Biochemist: The target is a capsid protein, or possibly one domain of it, from unclassified RNA viruses ShiM-2016: MSISLKDTKAAAVAYAIYRVRDNRAEYIGPAHSDLSKDMVILTSQAPKVTATSYGNRRSNLNVVQTTQVTTPVSSDQVKRDMKLDASASIPNGATLAQFKELTARLASALADDALVESFFLTGKIEY

The starting binder is a nanobody, numbered sequentially rather than by an antibody scheme: QVQLQESGGGLVQPGGSLRLSCAASGTIIDETLMGWYRQAPGKERELVASINIDGETSYAESVEGRFTISRDNVKNTLYLQMNSLKPEDTAMYYCRDMLGGSWGQGTQVTVSS

The predicted pose of the binder on its target:
């Protein structure tokens, strides 16, 4: 089983299943090595049902890649990990149509280069 | 230190079969994530099949049902059985230790109609 994602050129990038333990699955991408990560990690917690609530499923999709950056003391490159997490808390019983309103808004935000640069890269939060 | 040597490629007609082998040293193939990749001329290298520590396998949609990845842990050798070959399967095939990042040198598979 694998996950196929897209790179910035819309080319397919396959992530192969490496390890599944408990509620966590780790997938390895083509750029991965001992010294450089290329991973997708999925986690999911089942809803905790109570007398008054059907609970929420809590899930996370984590994309991790190692990149190279300079330091304050040198223009030499060092390796640092970048991570992007998508977390969802979904009431048990919600429909796909209901949830897709959230995924559409998140996808459009992540596709907006100006927003991504100003928020994630420079920390602007007032628009 | 990790050495991966592919063999078993060749010329075959459509509908034929080939079995690729990858002899490994410097890594223990049942303690890592092993995979087969292929690269056709002018295209990016693509993952074809993988097998993890637990023996779970994964296949690209284009080869599922036709290709089978397997391993012999005594010989430390990875295999790719390729059946019902199509001209689209023509490529250089590479063995990889996907956790360590090491690649073999590749073996050519050519399917000519």
């Amino acid at each position: 089983m694998s996950i196929s994602l897209k790179d910035t050129k819309a080319a397919a990038v396959a992530y192969a299943i490496y390890r599944v333990r408990d509620n966590r699955a780790e997938y390895i991408g083509p750029a991965h090595s001992d010294l450089s990560k290329d991973m997708v990690i999925l986690t999911s917690q089942a809803p905790k049902v109570t007398a008054t609530s059907y609970g929420n499923r809590r899930s996370n999709l984590n994309v991790v890649q190692t990149t190279q950056v300079t330091t304050p003391v040198s223009s030499d490159q060092v390796k640092r990990d970048m991570k992007l997490d998508a977390s969802a808390s979904i009431p048990n019983g919600a429909t796909l149509a209901q949830f897709k309103e959230l995924t559409a808004r998140l996808a459009s935000a992540l596709a907006d280069d100006a927003l991504v640069e100003s928020f994630f890269l420079t920390g602007k939060i007032e628009y | 230190q990790v050495q991966l040597q592919e063999s078993g490629g060749g010329l075959v007609q459509p509908g034929g079969s080939l079995r690729l082998s990858c002899a490994a040293s410097g890594t223990i193939i049942d303690e890592t994530l092993m995979g087969w990749y292929r690269q056709a001329p002018g295209k990016e290298r693509e993952l074809v099949a993988s097998i993890n520590i637990d023996g779970e396998t994964s296949y690209a949609e284009s080869v599922e049902g036709r290709f089978t990845i397997s391993r012999d842990n005594v010989k430390n050798t990875l295999y790719l059985q390729m059946n019902s070959l199509k001209p689209e399967d023509t490529a250089m095939y590479y063995c990889r230790d996907m956790l360590g990042g090491s690649w073999g040198q590749g073996t050519q598979v050519t399917v000519s109609s």

Where is the site?

Structural biologist: It spans target strand residues S2, A14, A16 to R21 and I28, with loop residues M1, P30 and H32 to D34. Every structure and outcome here is computed, with nothing measured in a lab. We compare each candidate with the parent, the best design so far.

Biochemist: Binder L33, in CDR1, has no assignable contacts, since the starting design has no reliable pose. Rate L33F as positive, negative or null for affinity.

Structural biologist: Negative, most likely. The pose stays uncertain, so contacts cannot explain why.

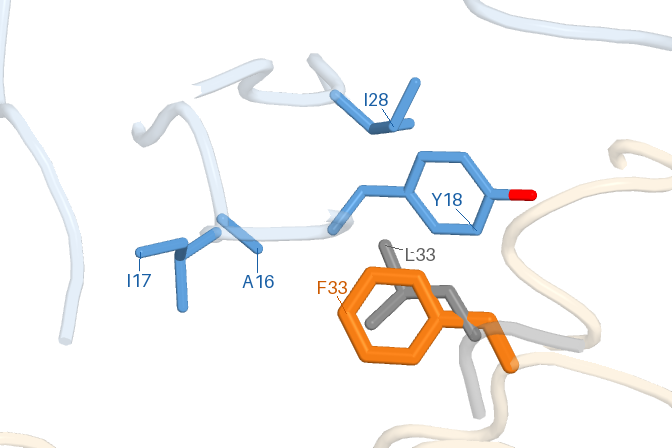
L33F near target A16, I17, Y18 and I28, with the old side chain gray, the new one orange and target residues blue. Only one of the repeated predictions is pictured each time, with dashes for its possible hydrogen bonds; the discussion ignores those that don't recur across predictions.

Biochemist: Would E56Q/L99M, at equally unplaced positions in CDR2 and CDR3, make the binder better?

Structural biologist: Probably, yes, and it becomes the parent. A pose emerges: M99 lies against target Y18 and I28 and forms a backbone-to-backbone hydrogen bond with target D34, while Q56 grazes target I17 and V20. Flexible methionine may suit that hydrophobic patch, but either substitution could be responsible.

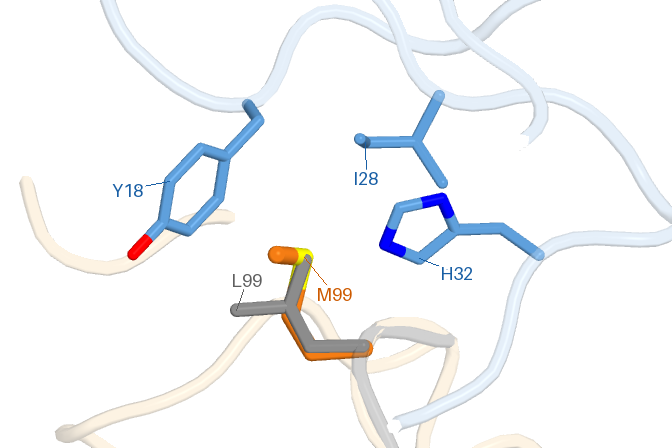
L99M beside target Y18, I28 and H32.

Biochemist: If we swap in M99W at that Y18 and I28 patch, does the binder hold the target any differently?

Structural biologist: Yes, it is predicted to lose much of its hold, and the pose becomes unreliable. The rigid indole may not fit where methionine can bend.

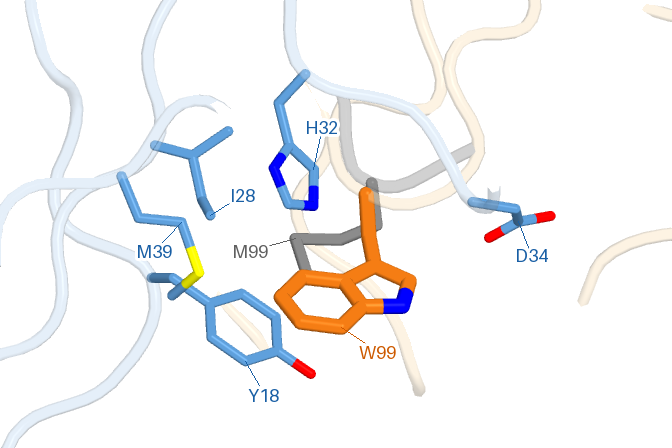
M99W among target Y18, I28, H32, D34 and M39.

Biochemist: Binder M98 only brushes target A16, I28 and H32. Would you expect M98Y to help engagement?

Structural biologist: No, it should hinder it badly. No convincing pose remains. Light contact need not mean room for an aromatic ring.

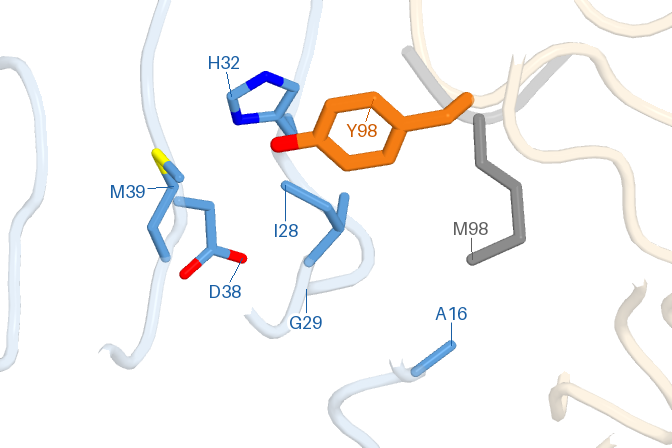
M98Y laid onto the parent's pose, near target A16, I28 and H32.

Biochemist: Binder S50 grazes target A16, and binder G101 skims target H32 and S33. Would S50P/G101R improve our hit?

Structural biologist: No, a large predicted setback, with no settled pose. Proline could disturb the binder's strand, or arginine could crowd the target loop.

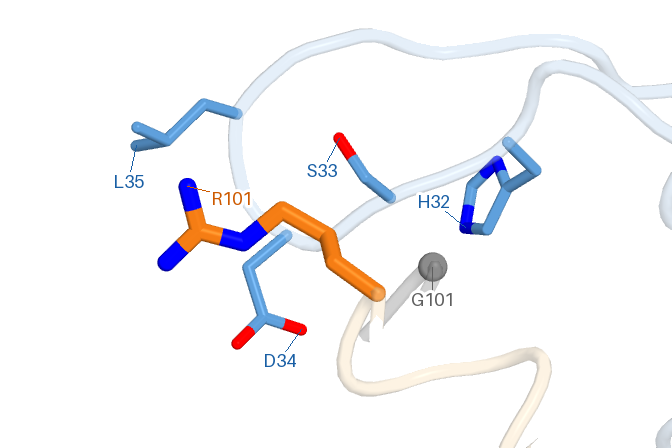
G101R beside target H32, S33 and D34.

Biochemist: Binder S58 rests on target M1 and hydrogen-bonds to the backbone of M1 and S2. Is S50R/S58G, which also replaces the serine by target A16, worse than the parent?

Structural biologist: Yes, far worse in the prediction, and its placement is uncertain. Glycine removes a hydroxyl while arginine adds bulk and charge, and either might hurt.

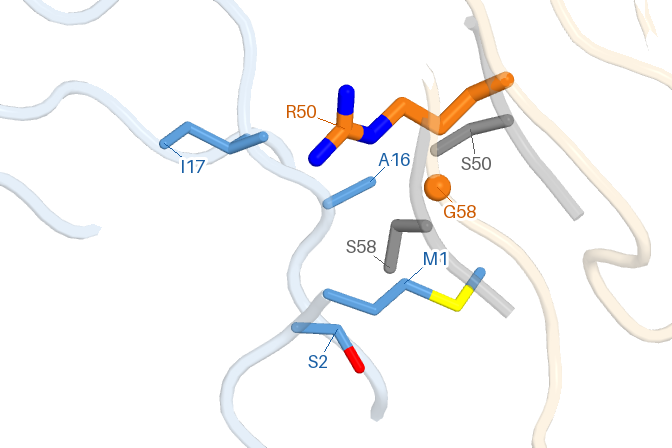
S50R/S58G with target M1, S2, A16 and I17.

Biochemist: Binder T57 has slight contact with target M1, as G101 does with target H32 and S33. How do you rate T57G/G101E for affinity?

Structural biologist: Strongly negative, most likely, with no dependable pose. Both charges have now fared badly at 101, which may point to size, but each came with a second substitution.

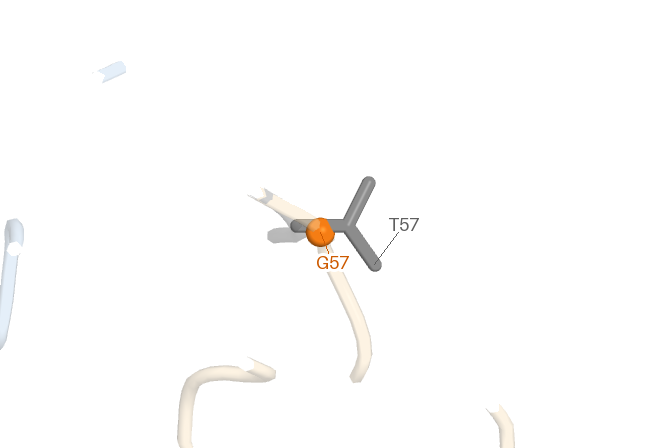
T57G laid onto the parent's pose, with no target residue close enough to draw.

Biochemist: Binder L33 now sits against target Y18 and I28, and binder R96 hydrogen-bonds to the backbone of target P30 and H32. Would L33F/R96Y make a better binder?

Structural biologist: Probably not; it looks much worse and cannot be placed reliably. Tyrosine is unlikely to reproduce arginine's bonds, and phenylalanine was already unfavorable alone.

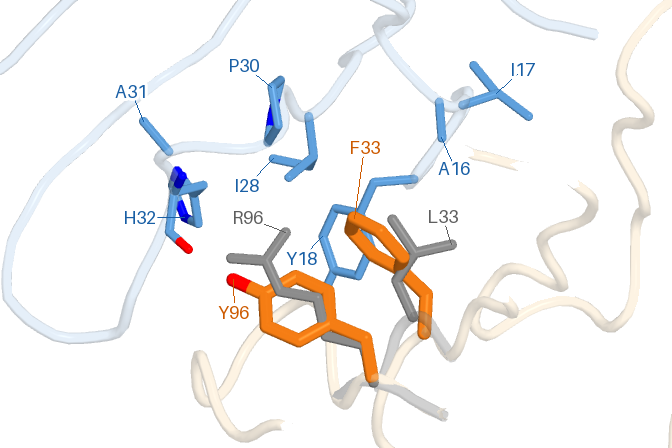
L33F/R96Y laid onto the parent's pose, near target Y18, I28, P30 and H32.

Biochemist: Binder D54 forms a salt bridge with target R21, and G101 still skims the target's H32 loop. Does D54Y/G101K change the hold?

Structural biologist: Yes, the modelled hold falls sharply and the pose is lost. Tyrosine cannot form that salt bridge, though lysine may contribute too.

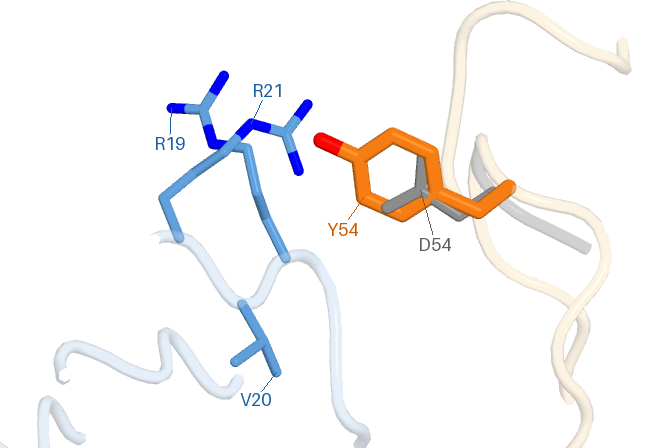
D54Y laid onto the parent's pose, near target R19, V20 and R21.

Biochemist: Would G101H alone, beside target H32 and S33, help engagement?

Structural biologist: No, it should hinder it greatly, leaving no credible pose. This isolates position 101: the binder may need glycine's small size or its backbone freedom there.

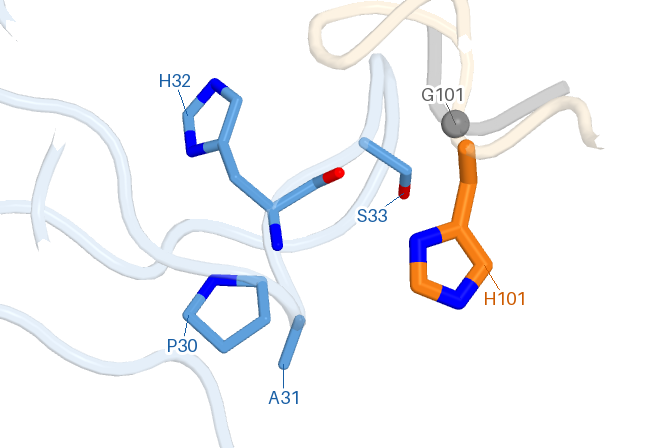
G101H near target P30, A31, H32 and S33.

Biochemist: Would D54E/T57L, changing the partner of target R21 and the light contact with target M1, improve on the parent?

Structural biologist: No, a major setback in the prediction, without a clear pose. Keeping the charge is not enough here. Glutamate's extra length may spoil the geometry, or leucine may be at fault.

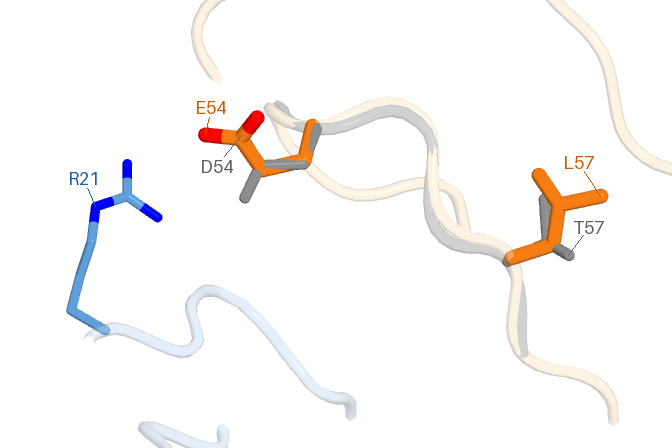
D54E/T57L laid onto the parent's pose, with target R21.

Biochemist: Binder S58 bonds to the backbone of target M1 and S2, while M98 brushes target A16, I28 and H32. Is S58Q/M98L worse?

Structural biologist: Yes, it is predicted to be worse, though it keeps a pose. Q58 instead lies against target I17 and hydrogen-bonds to its backbone, binder L33 also gains contact with I17, and L98 keeps the same light contacts. Those gains may not repay leaving the target's N-terminus, but the substitutions are not separated.

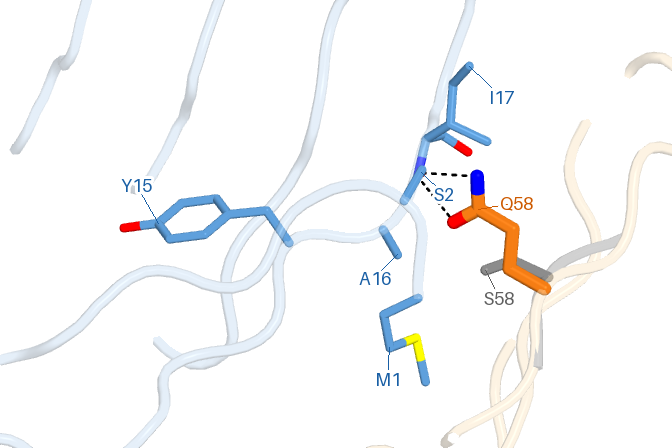
S58Q with target M1, S2, A16 and I17.

Biochemist: Binder G100 makes a backbone-to-backbone hydrogen bond with target D34. How do you rate G100M for affinity?

Structural biologist: Strongly positive, most likely, and it is the new parent. M100 keeps that bond and lays its side chain against D34. The added contact probably explains the gain, perhaps helped by a less floppy CDR3.

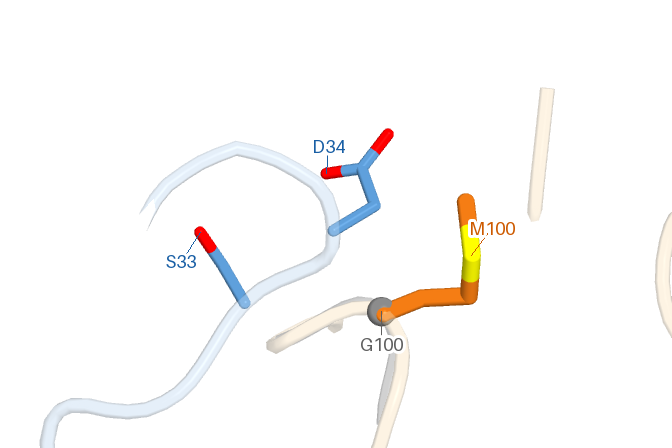
G100M beside target S33 and D34.

Biochemist: In this parent, binder D54 pairs with target R21 and binder S58 rests on target M1. Would D54Q/S58G make it better?

Structural biologist: Probably not; it looks far worse. The salt bridge is gone, Q54 merely grazes target V20, and G58 hardly reaches M1. Both losses plausibly matter.

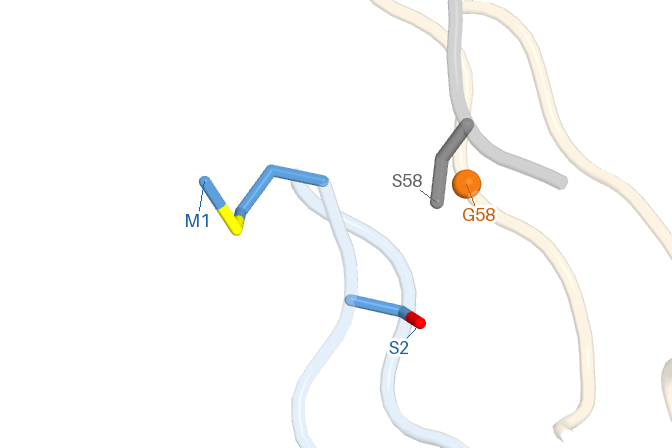
S58G near target M1 and S2.

Biochemist: Binder L33 nestles against target A16, Y18 and I28, and binder I53 against target Y18 and R19. Does L33K/I53V alter the hold?

Structural biologist: Yes, it is expected to lose hold severely, with no trustworthy pose. Burying lysine's charge in a hydrophobic patch is my suspect, although valine is not tested alone.

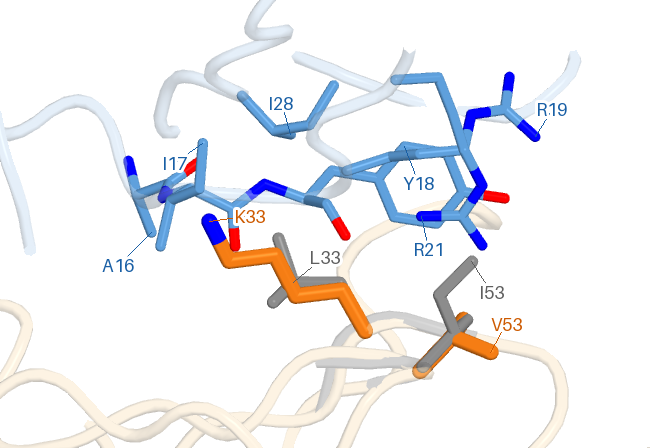
L33K/I53V laid onto the parent's pose, near target A16, Y18, R19 and I28.

Biochemist: Binder M100 lies against target D34 and bonds to its backbone, with G101 beside target H32 and S33. Would M100L/G101N help engagement?

Structural biologist: No, it should hinder it greatly, and the pose becomes uncertain. Every candidate replacing G101 has fared badly, so this says little about leucine at 100.

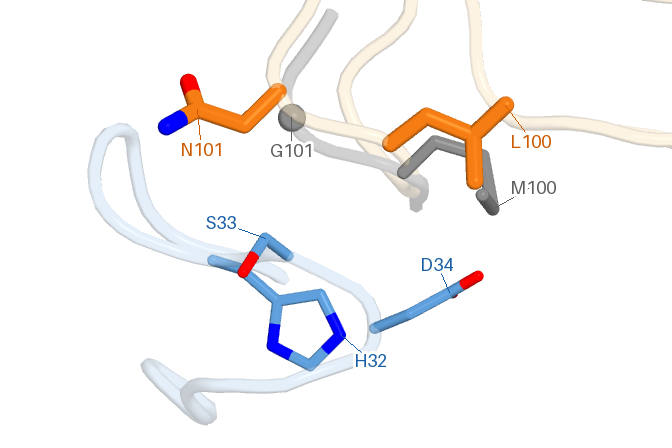
M100L/G101N beside target H32, S33 and D34.

Biochemist: Binder I53 contacts target Y18 and R19, while binder R96 rests on target P30 and bonds to the backbone of P30 and H32. Would I53P/R96K improve our hit?

Structural biologist: Yes, a predicted improvement, and it becomes the parent. P53 keeps only the Y18 contact, and K96 only the hydrogen bond to P30, so contacts don't explain the gain. Proline might steady CDR2, but neither substitution can be credited alone.

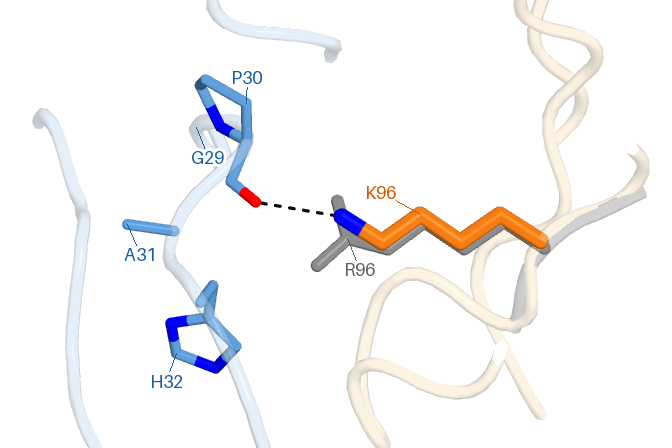
R96K near target G29, P30, A31 and H32.

Biochemist: Binder N52 lies against target Y18 and hydrogen-bonds to the backbone of target I17 and Y18. Is N52F worse than the parent?

Structural biologist: Yes, far worse by prediction, with no reliable pose. Phenylalanine lacks the amide that probably grips this strand, and it adds bulk.

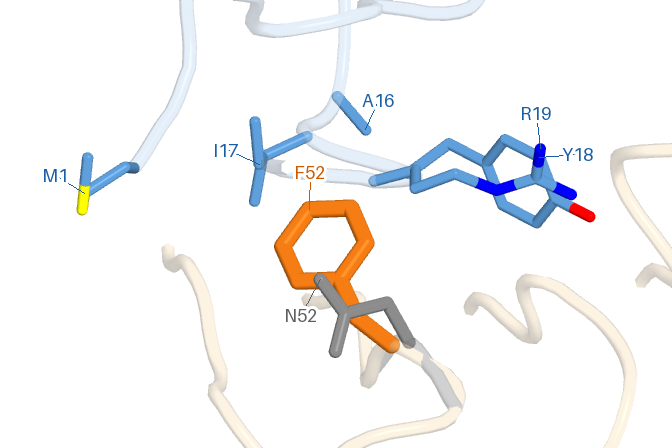
N52F laid onto the parent's pose, near target I17, Y18 and R19.

Biochemist: Binder M98 now sits against target A16, and M100 against target D34. How do you rate M98Y/M100Y for affinity?

Structural biologist: Strongly negative, most likely, and the pose is lost. M98Y alone was already very unfavorable, so tyrosine at 100 cannot be judged.

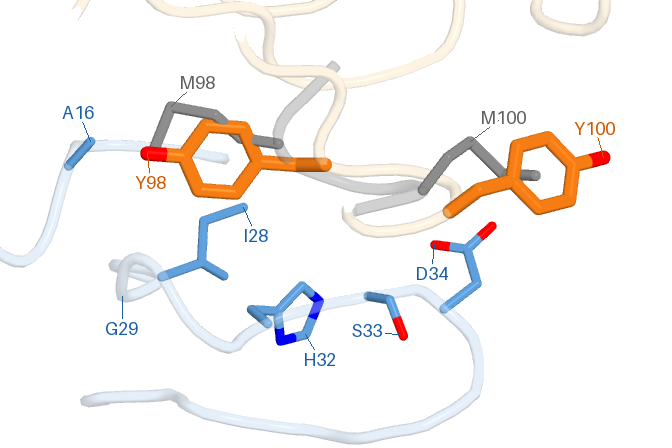
M98Y/M100Y near target A16, I28, H32 and D34.

Biochemist: Which design is best overall?

Structural biologist: The one carrying I53P/E56Q/R96K/L99M/G100M, predicted to be far better than the start and to have a well-defined interface: QVQLQESGGGLVQPGGSLRLSCAASGTIIDETLMGWYRQAPGKERELVASINPDGQTSYAESVEGRFTISRDNVKNTLYLQMNSLKPEDTAMYYCKDMMMGSWGQGTQVTVSS

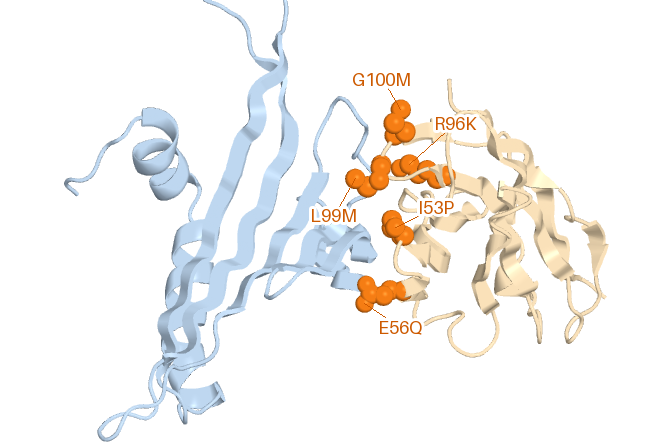
The final complex, with the target pale blue, the binder pale orange and side chains that differ from the start as orange spheres.

Biochemist: What does this target want from a binder?

Structural biologist: The predictions favor nonaromatic hydrophobic side chains at the center: binder L33 and M99 on target Y18 and I28, and binder M98 on target A16. Binder M100 lies against target D34, which also bonds to the backbone of M99, and framework L47 covers target A14.

Around that, they favor precise polar contacts: binder N52 to the backbone of target I17 and Y18, binder D54 to target R21, and binder K96 to the backbone of target P30. Binder P53 rests on target Y18, while binder T57 and S58 meet target M1 through a backbone bond and packing, respectively.

They argue most directly against the aromatics tried at binder positions 33, 52, 98 and 99, and against replacing G101. Charge at 33 and changes to S50, D54, T57 or S58 also look unfavorable, though that evidence comes only from paired substitutions.